The target is an acyl carrier protein from Chloroflexota: MSTLDELKKILARVSRHSEQDIAPETALKDLKIDSLHWVQIIVAVESTFDIEIDIDRMREFVTVGDFLNHIDELVGALDDT

The starting binder is a nanobody, numbered sequentially along its chain: QVQLQESGGGLVQPGGSLRLSCAASGFTFSDYSMYWVRQAPEKGLEWVSTISKDGSTIYYKDSVKGRFTVSRDNAKNTLYLQMNSLKPEDAAQYYCATSDDFFFANLYRGQGTQVTVSS

The two are predicted to dock like this:
């Protein structure tokens, strides 16, 4: 299962949107996720991918694709060990 | 204006304990969820724990679960983090933080308090 597919599942579950409605170009604000829901997403993403999200980077995210890129960077860093 | 002041950091041996405090002012503390975040040298800002405005919902980063306990006292406008069984990887500058309803776009945090764990 791709990184995008896993991220879409997490976002859909927490935001109560269909995975079909989530794409890399989807604006994160359109998912209407509040601060506590973001914590649930962070917990799920960190557990699923075995990574540590940089919260300062999250402020910069506009789209799902931006979030995906950060996850890919962190997963790629683990492969360099 | 939001003001957050962390305290309680220090030097401790592995397995030791510290209790961090965060004094809040300039906003209605009881209306906001609060966070503990941390940053080690040359690393990103890492989420540690969350407590809802009334304390009924609490989350922990997996690596600290069972060792750290977050709490709040809304009458004293104070947030706490009890850290037990400290490990070298817990060493960091610890910040208390709050945010509006928007996904950390406006994360407010204090100056931080340093936690050092060394033998």
């Amino acid at each position: 299962m791709s990184t995008l597919d896993e991220l879409k599942k997490i976002l859909a579950r927490v935001s109560r949107h269909s995975e079909q409605d989530i794409a890399p170009e989807t604006a994160l604000k359109d998912l209407k996720i509040d601060s506590l829901h973001w914590v649930q997403i962070i917990v799920a993403v960190e557990s699923t991918f075995d990574i540590e999200i940089d919260i300062d980077r999250m402020r910069e995210f506009v789209t799902v694709g931006d979030f995906l890129n950060h996850i890919d960077e962190l997963v790629g860093a683990l492969d360099d060990t | 204006q939001v003001q957050l002041q962390e305290s309680g950091g220090g030097l401790v041996q592995p397995g030791g304990s510290l209790r961090l405090s965060c004094a809040a002012s300039g906003f209605t503390f009881s209306d906001y969820s609060m966070y503990w975040v941390r940053q080690a040298p040359e690393k990103g800002l890492e989420w540690v724990s969350t407590i809802s405005k009334d304390g009924s919902t609490i989350y922990y980063k997996d690596s600290v679960k069972g060792r750290f306990t977050v709490s709040r006292d809304n009458a004293k406008n104070t947030l706490y983090l009890q850290m037990n069984s400290l490990k070298p990887e817990d060493a960091a500058q610890y910040y208390c933080a709050t945010s509006d309803d928007f996904f950390f776009a406006n994360l407010y945090r204090g100056q931080g308090t340093q936690v050092t764990v060394s033998s």

All structures and binding outcomes here are computed predictions, not measurements.

If the binder carried Y59T+L107R, would its predicted binding get stronger? No, it would weaken, so the starting design remains the parent sequence. Binder Y59, in CDR2, lies against target V39 and Q40 and hydrogen-bonds to Q40, while L107, in CDR3, only grazes target I55. The variant cannot be placed reliably on the target. Threonine may be too short to replace the ring, though the new arginine could also be responsible.

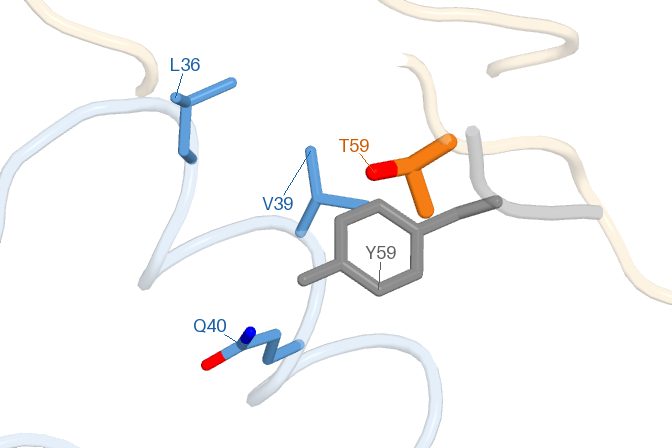
Y59T beside target L36, V39 and Q40, with the old side chain gray, the new one orange and target residues blue. Each close-up shows one of several predicted models, with close polar atoms joined by dashes; the text goes by what most predictions agree on, which may be fewer bonds.

Is S99P+D101T+F103N a predicted gain, a loss, or neutral for binding? A large loss, with no dependable pose. Of these CDR3 residues, S99 has no steady contact, D101 brushes target I33, D34 and S35, and F103 nestles against target L28, W38 and F61. Polar asparagine probably suits that hydrophobic patch poorly, and proline may also bend the loop.

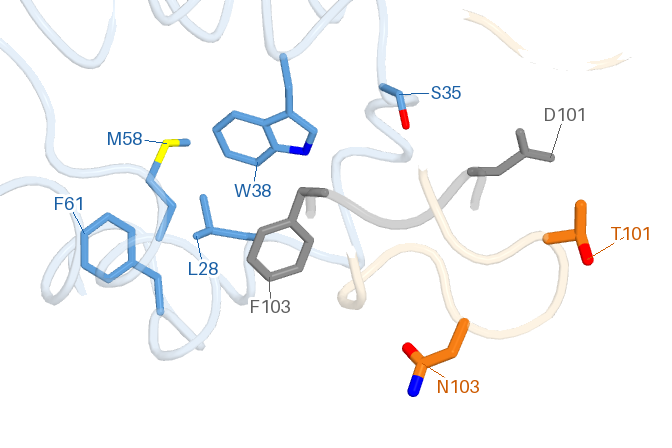
F103N and D101T laid onto the earlier pose, near target L28, S35, W38 and F61.

Is it true that F102I+N106D would leave predicted binding unaffected? Yes, essentially, and the parent sequence is replaced only by something better. Binder position 102 just reaches target S35 with either side chain, and 106 has no steady partner before or after. In this arrangement, neither seems to contribute much.

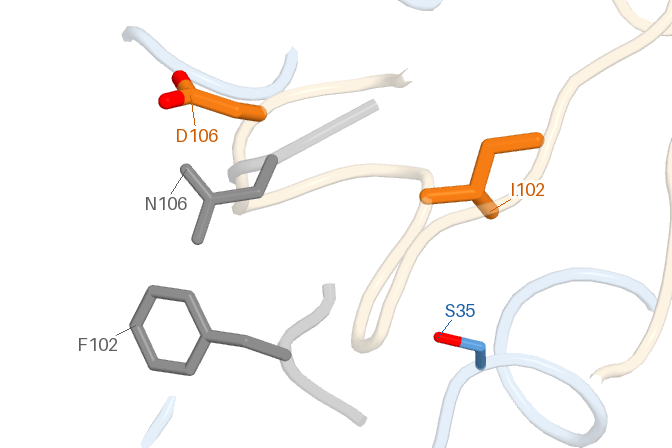
F102I and N106D near target S35, with the old binder laid onto the new pose.

Would Y59T+S99T+D101F strengthen modelled binding? No, it would weaken it, leaving the binder's placement uncertain. Binder S99 and D101 have little contact to lose, whereas Y59 covers target V39 and Q40. A second setback involving Y59T suggests that the ring matters, although neither variant tests that edit alone.

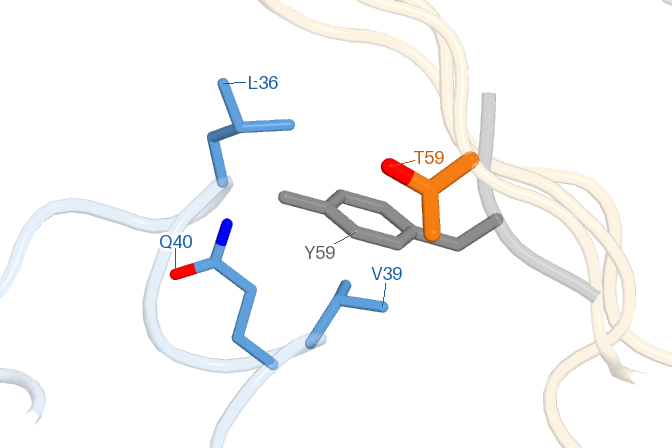
Y59T with target L36, V39 and Q40.

Does F102I+F104L count as a gain, a loss, or neutral in the predictions? Neutral. Binder F104 rests on target I42 and I55, while the smaller L104 only skims S35, V39 and I42. Meanwhile, binder I102 settles against target D34 and forms a backbone hydrogen bond with W38. Contact gained at one point of CDR3 may offset contact lost at another.

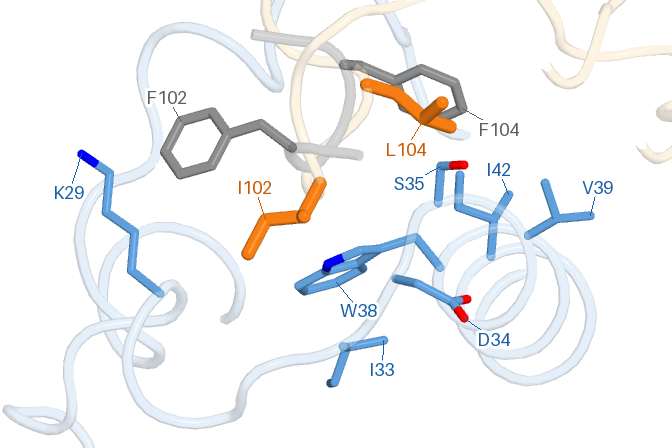
F104L and F102I among target D34, S35, W38, V39 and I42.

Would computed binding be unchanged by S52N+Y59F? Yes, more or less. Binder position 52, in CDR2, stays at the edge of target L36. Binder F59 gives up the hydrogen bond to target Q40 but still covers V39 and Q40, and adds L36. Set beside the threonine variants, this suggests that the aromatic ring matters more than its hydroxyl.

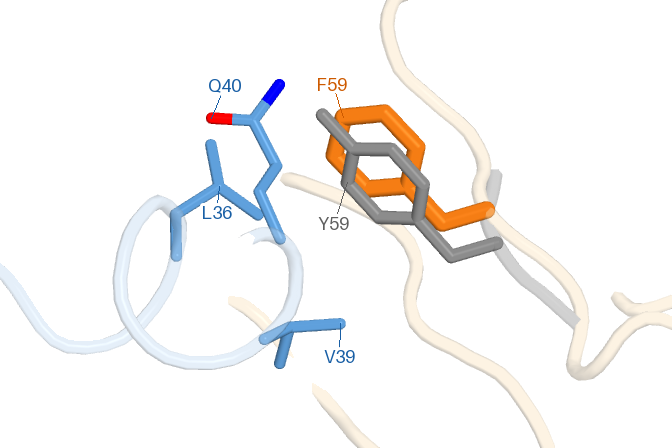
Y59F against target L36, V39 and Q40.

If the binder carried Y32R+D100E, would it be expected to bind more tightly? No, about the same. Binder position 32, in CDR1, has no steady contact with either side chain, and position 100 loses only a glancing touch on target S35. Binder F102 picks up target K29, without evident benefit.

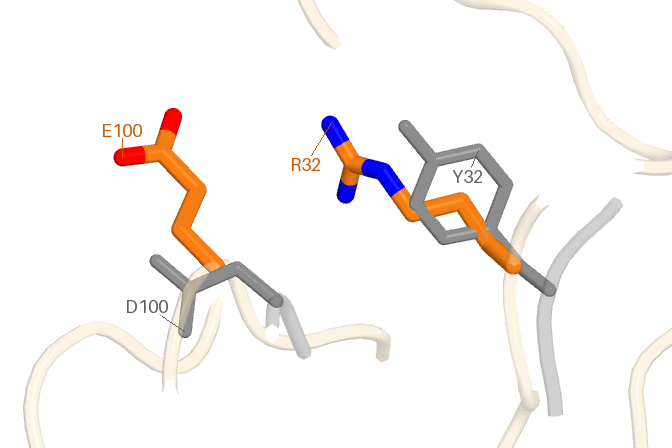
D100E and Y32R, with no target residue close enough to draw.

Gain, loss, or neutral: what is predicted for Y35R+D101R+L107H? A large loss. Binder Y35, in CDR1, leans on target V39, while D101 and L107 make only marginal contacts. Arginine at 35 would bring a charge to a hydrophobic helix surface, a plausible cost. With three edits and no trustworthy structure for the variant, however, the cause stays open.

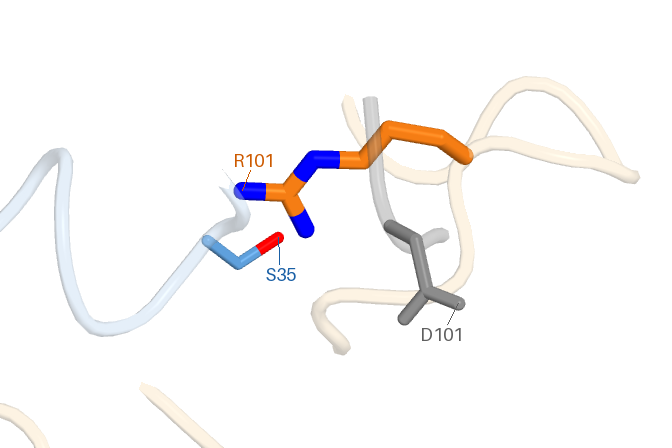
D101R laid onto the earlier pose, near target S35.

Is it true that S99N+D101K+F104L would leave modelled binding as it is? No, it would drop sharply, and no reliable pose emerges. F104L removes the ring from target I42 and I55, but was tolerated alongside F102I, so suspicion falls on the other edits or the combination. As in the previous variant, binder D101 reverses charge near target D34. Simple attraction would favor that reversal, so the contacts do not explain the result.

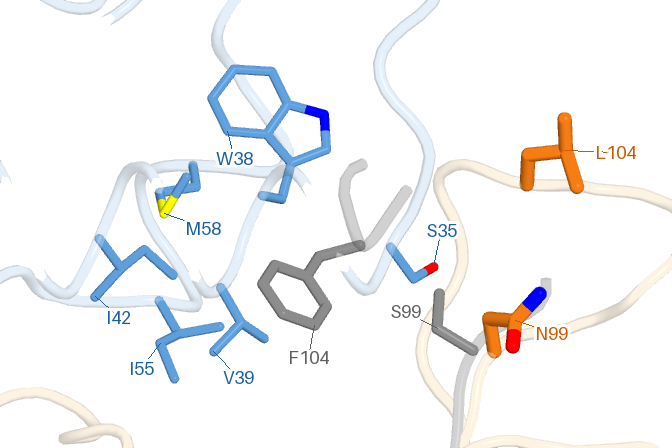
F104L and S99N laid onto the earlier pose, near target W38, I42 and I55.

Would S99M+D101M+F104G make predicted binding stronger? No, it would stay about level. Glycine at binder position 104 abandons target I42 and I55. However, target S35 now meets binder M101, lightly touches M99 and forms a hydrogen bond through its backbone with Y35. These additions may compensate, and they show that neither D101 nor F104 is indispensable in the model.

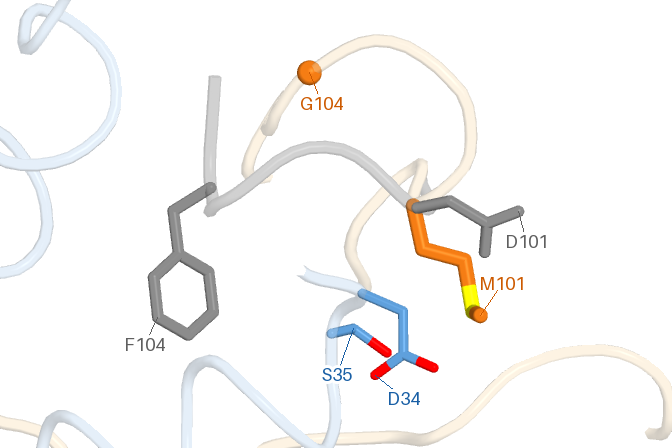
F104G and D101M near target D34 and S35, with the old binder laid onto the new pose.

Should D101I+F103Y+A105D be called a computed gain, a loss, or neutral? A loss. Tyrosine adds a hydroxyl to the binder ring that sits among target L28, W38 and F61, which may be costly to bury. Binder A105 grazes target R59, so aspartate there might seem attractive, but the variant's pose is too uncertain to show any pairing, or what I101 does.

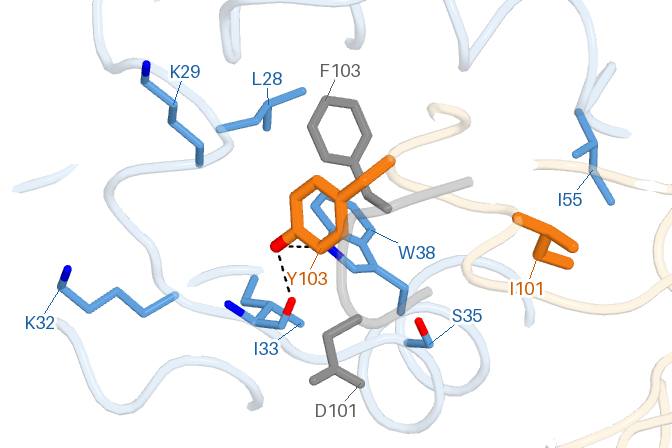
F103Y and D101I near target L28, I33, S35 and W38.

Would D101T+F102I+F103N leave expected binding untouched? No, it would fall, again without a well-defined complex. F102I has been tolerated twice, whereas D101T and F103N have now appeared together in two losses. Removing the binder's hydrophobic cover from target L28, W38 and F61 is the likelier cause, since D101 makes only faint contacts, but the two edits are not separated.

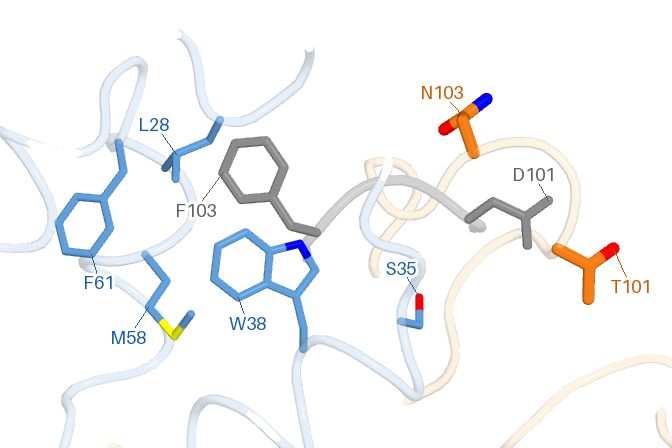
F103N and D101T laid onto the earlier pose, beside target L28, W38, M58 and F61.

If the binder carried Y32R+F104L+N106D, would its predicted binding get stronger? Yes, and this variant becomes the parent sequence. Binder position 104 moves from target I42 and I55 to W38 and M58, binder D106 comes just within reach of target R59, and R32 has no steady partner.

The neighbors shift too. Binder F102 now presses on target S35, W38 and V39, while F103 leaves W38 and lies against I55 and M58. Each edit has already appeared in a neutral variant, so the benefit probably comes from the combination and the way it rearranges CDR3.

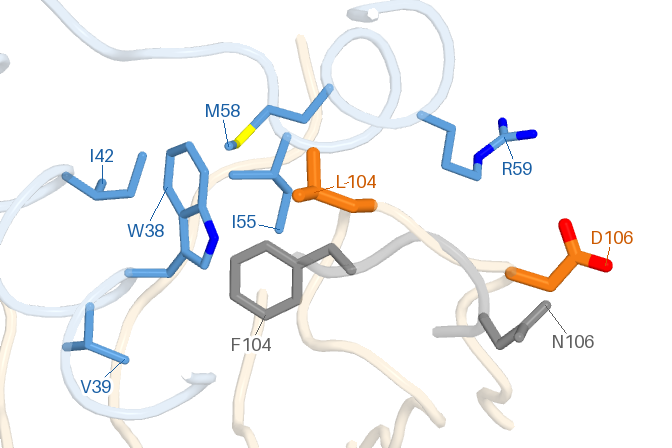
F104L and N106D with target W38, I42, I55, M58 and R59.

Is adding D100E+F103P a predicted gain, a loss, or neutral? A large gain, and both edits join the parent sequence. Binder F103 had contacted target I55 and M58 and shared a backbone hydrogen bond with R59. P103 sits on target W38 and M58 instead, while position 100 still has no steady contact.

Binder F102 trades its packing on target S35 for I55, L104 reaches target L28, and framework K61 adds a salt bridge to target E52. Binder V37 and L45 stop packing against target I55. Proline may hold the loop in a shape that fits the hydrophobic patch, though a contribution from E100 cannot be excluded.

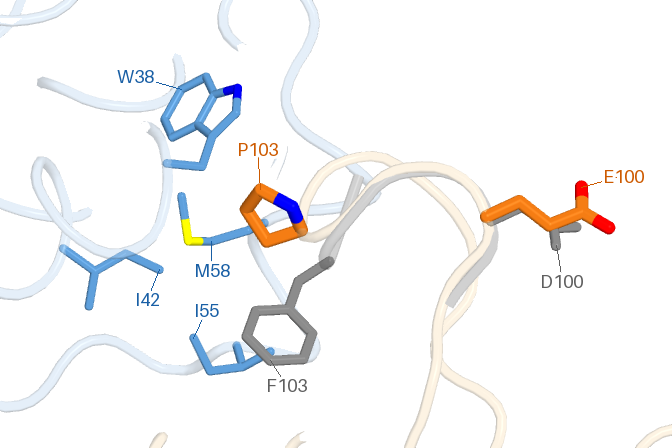
F103P and D100E with target W38, I42, I55 and M58.

Is it true that F102Y+D106N would leave computed binding unaffected? No, it would drop steeply. In the parent sequence, F102 tucks against target V39, I42 and I55 and has a backbone hydrogen bond with S35, while D106 forms a salt bridge with target R59. Y102 ends up at target K29, and uncharged N106 only brushes R59. Binder P103 and L104 also lose target M58 and L28, respectively. Both a hydroxyl in a nonpolar site and a missing charge could contribute.

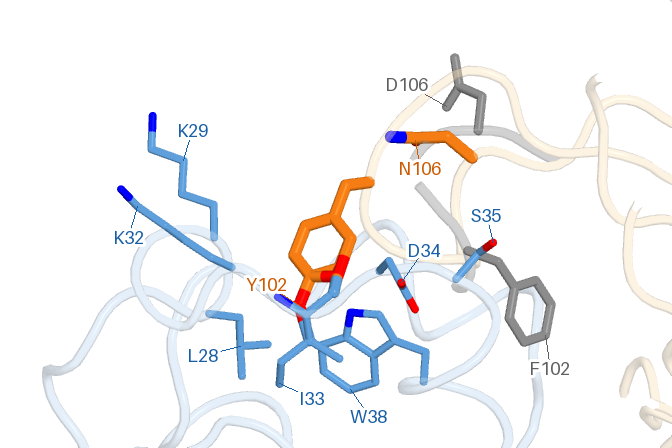
F102Y and D106N near target K29, S35 and W38, with the old binder laid onto the new pose.

Would S33M+T57I tighten modelled binding? No, it would stay about the same, and the edits are not kept. Binder S33, in CDR1, scarcely reaches target L36, whereas the longer M33 lies against S35 and L36. Position 57, in CDR2, meets target L36 as either threonine or isoleucine. Extra nonpolar contact here appears to add little.

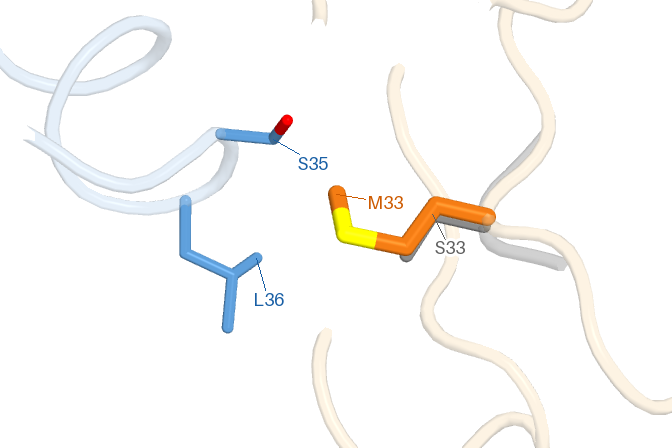
S33M beside target S35 and L36.

Does F102Y+P103V come out as a gain, a loss, or neutral in the predictions? A large loss. Binder Y102 sits at target I33 and D34, away from V39, I42 and I55, and V103 fails to keep proline's hold on target W38 and M58. Binder L104 loses target L28 and the D106 salt bridge breaks, which new contacts between binder Y35 and target S35 do not make up for. Tyrosine has now left the phenylalanine's site twice, suggesting that its hydroxyl is unwelcome, though losing proline may also loosen the loop.

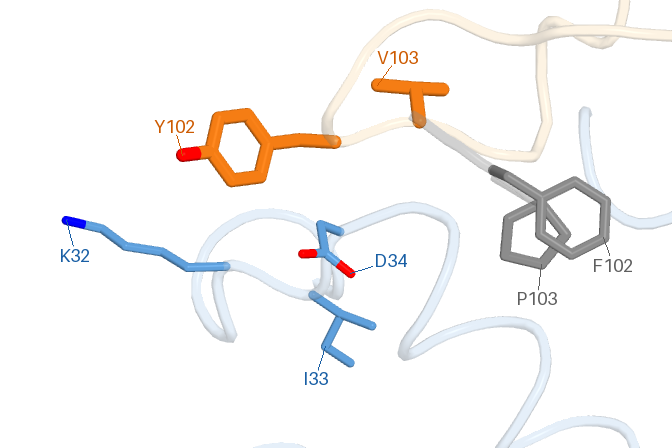
F102Y and P103V near target K32, I33 and D34, with the old binder laid onto the new pose.

Would predicted binding be indifferent to L104D+D106E? No, it would fall a long way. Binder L104 covers target L28 and W38, whereas D104 merely grazes K29 and R59. E106 still touches target R59 but forms no salt bridge, so keeping the charge does not guarantee the geometry. Binder Y59 also loses its hydrogen bond to target Q40, and F102 shifts from target V39 to W38. A carboxylate at the hydrophobic patch plausibly unsettles the wider fit.

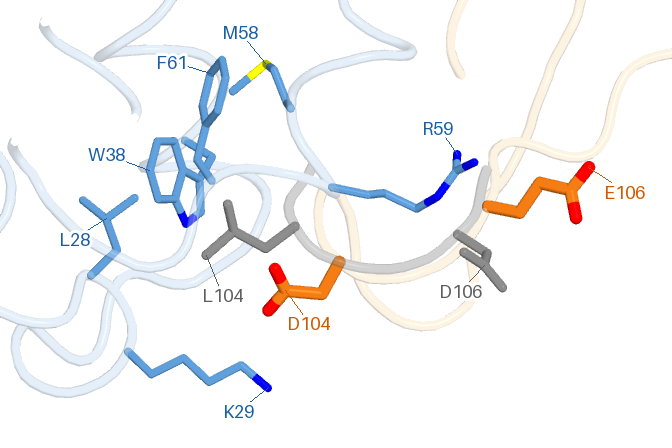
L104D and D106E among target L28, K29, W38 and R59.

If the binder carried D54S+T57R, would its expected binding get stronger? No, it would weaken greatly, with no convincing placement on the target. In CDR2, binder D54 has no steady contact, while T57 rests on target L36. Since isoleucine was tolerated at 57, arginine's length or charge may be the problem, although an indirect effect of D54S remains possible.

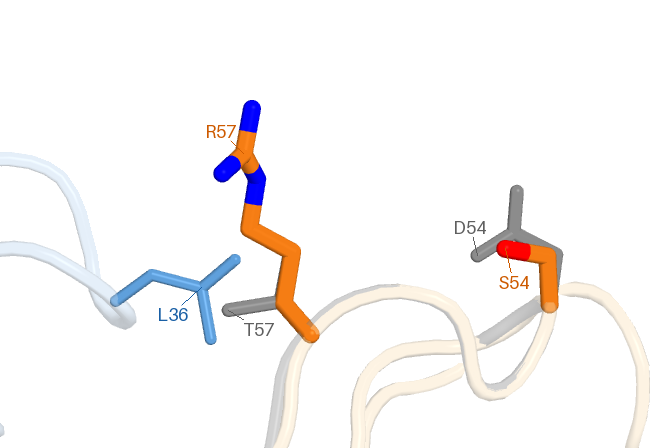
T57R and D54S laid onto the earlier pose, near target L36.

The best design carries Y32R+D100E+F103P+F104L+N106D. It is predicted to bind far better than the start, with moderate confidence in its modelled interface: QVQLQESGGGLVQPGGSLRLSCAASGFTFSDRSMYWVRQAPEKGLEWVSTISKDGSTIYYKDSVKGRFTVSRDNAKNTLYLQMNSLKPEDAAQYYCATSEDFPLADLYRGQGTQVTVSS

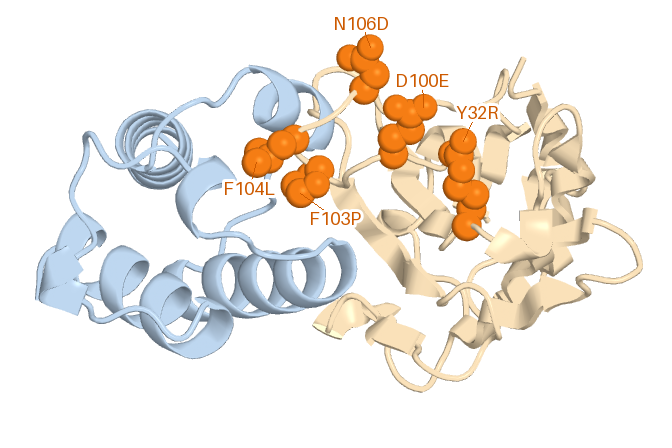
The final complex, with the target pale blue, the binder pale orange and side chains that differ from the start as orange spheres.

Against this target, the predictions favor a CDR3 with a well-shaped hydrophobic stretch followed by an acidic residue. That means phenylalanine at 102 for target V39, I42 and I55, proline at 103 for W38 and M58, leucine at 104 for L28 and W38, and aspartate at 106 to pair with R59. These preferences appear to depend on one another, since positions 102 and 106 seemed unimportant before the loop rearranged. Binder R32 and E100 have no demonstrated role of their own.

In CDR2, the predictions favor an aromatic ring at 59 over target V39 and Q40, and a modest, uncharged side chain at 57 beside target L36. The rest of the interface comes from residues that were never edited. Binder W47 covers target V39, V43 and I55, T50 meets V39, and L45 makes backbone hydrogen bonds with target D54 and I55. Binder K43, K61 and R109 supply positive charges for the target's acidic E46, E52 and D56.

The changes to avoid, each seen only alongside other edits, are tyrosine at binder position 102, asparagine, tyrosine or valine at 103, aspartate at 104, threonine at 59, arginine at 35 or 57, a positive charge at 101, and replacing D106 once its salt bridge has formed.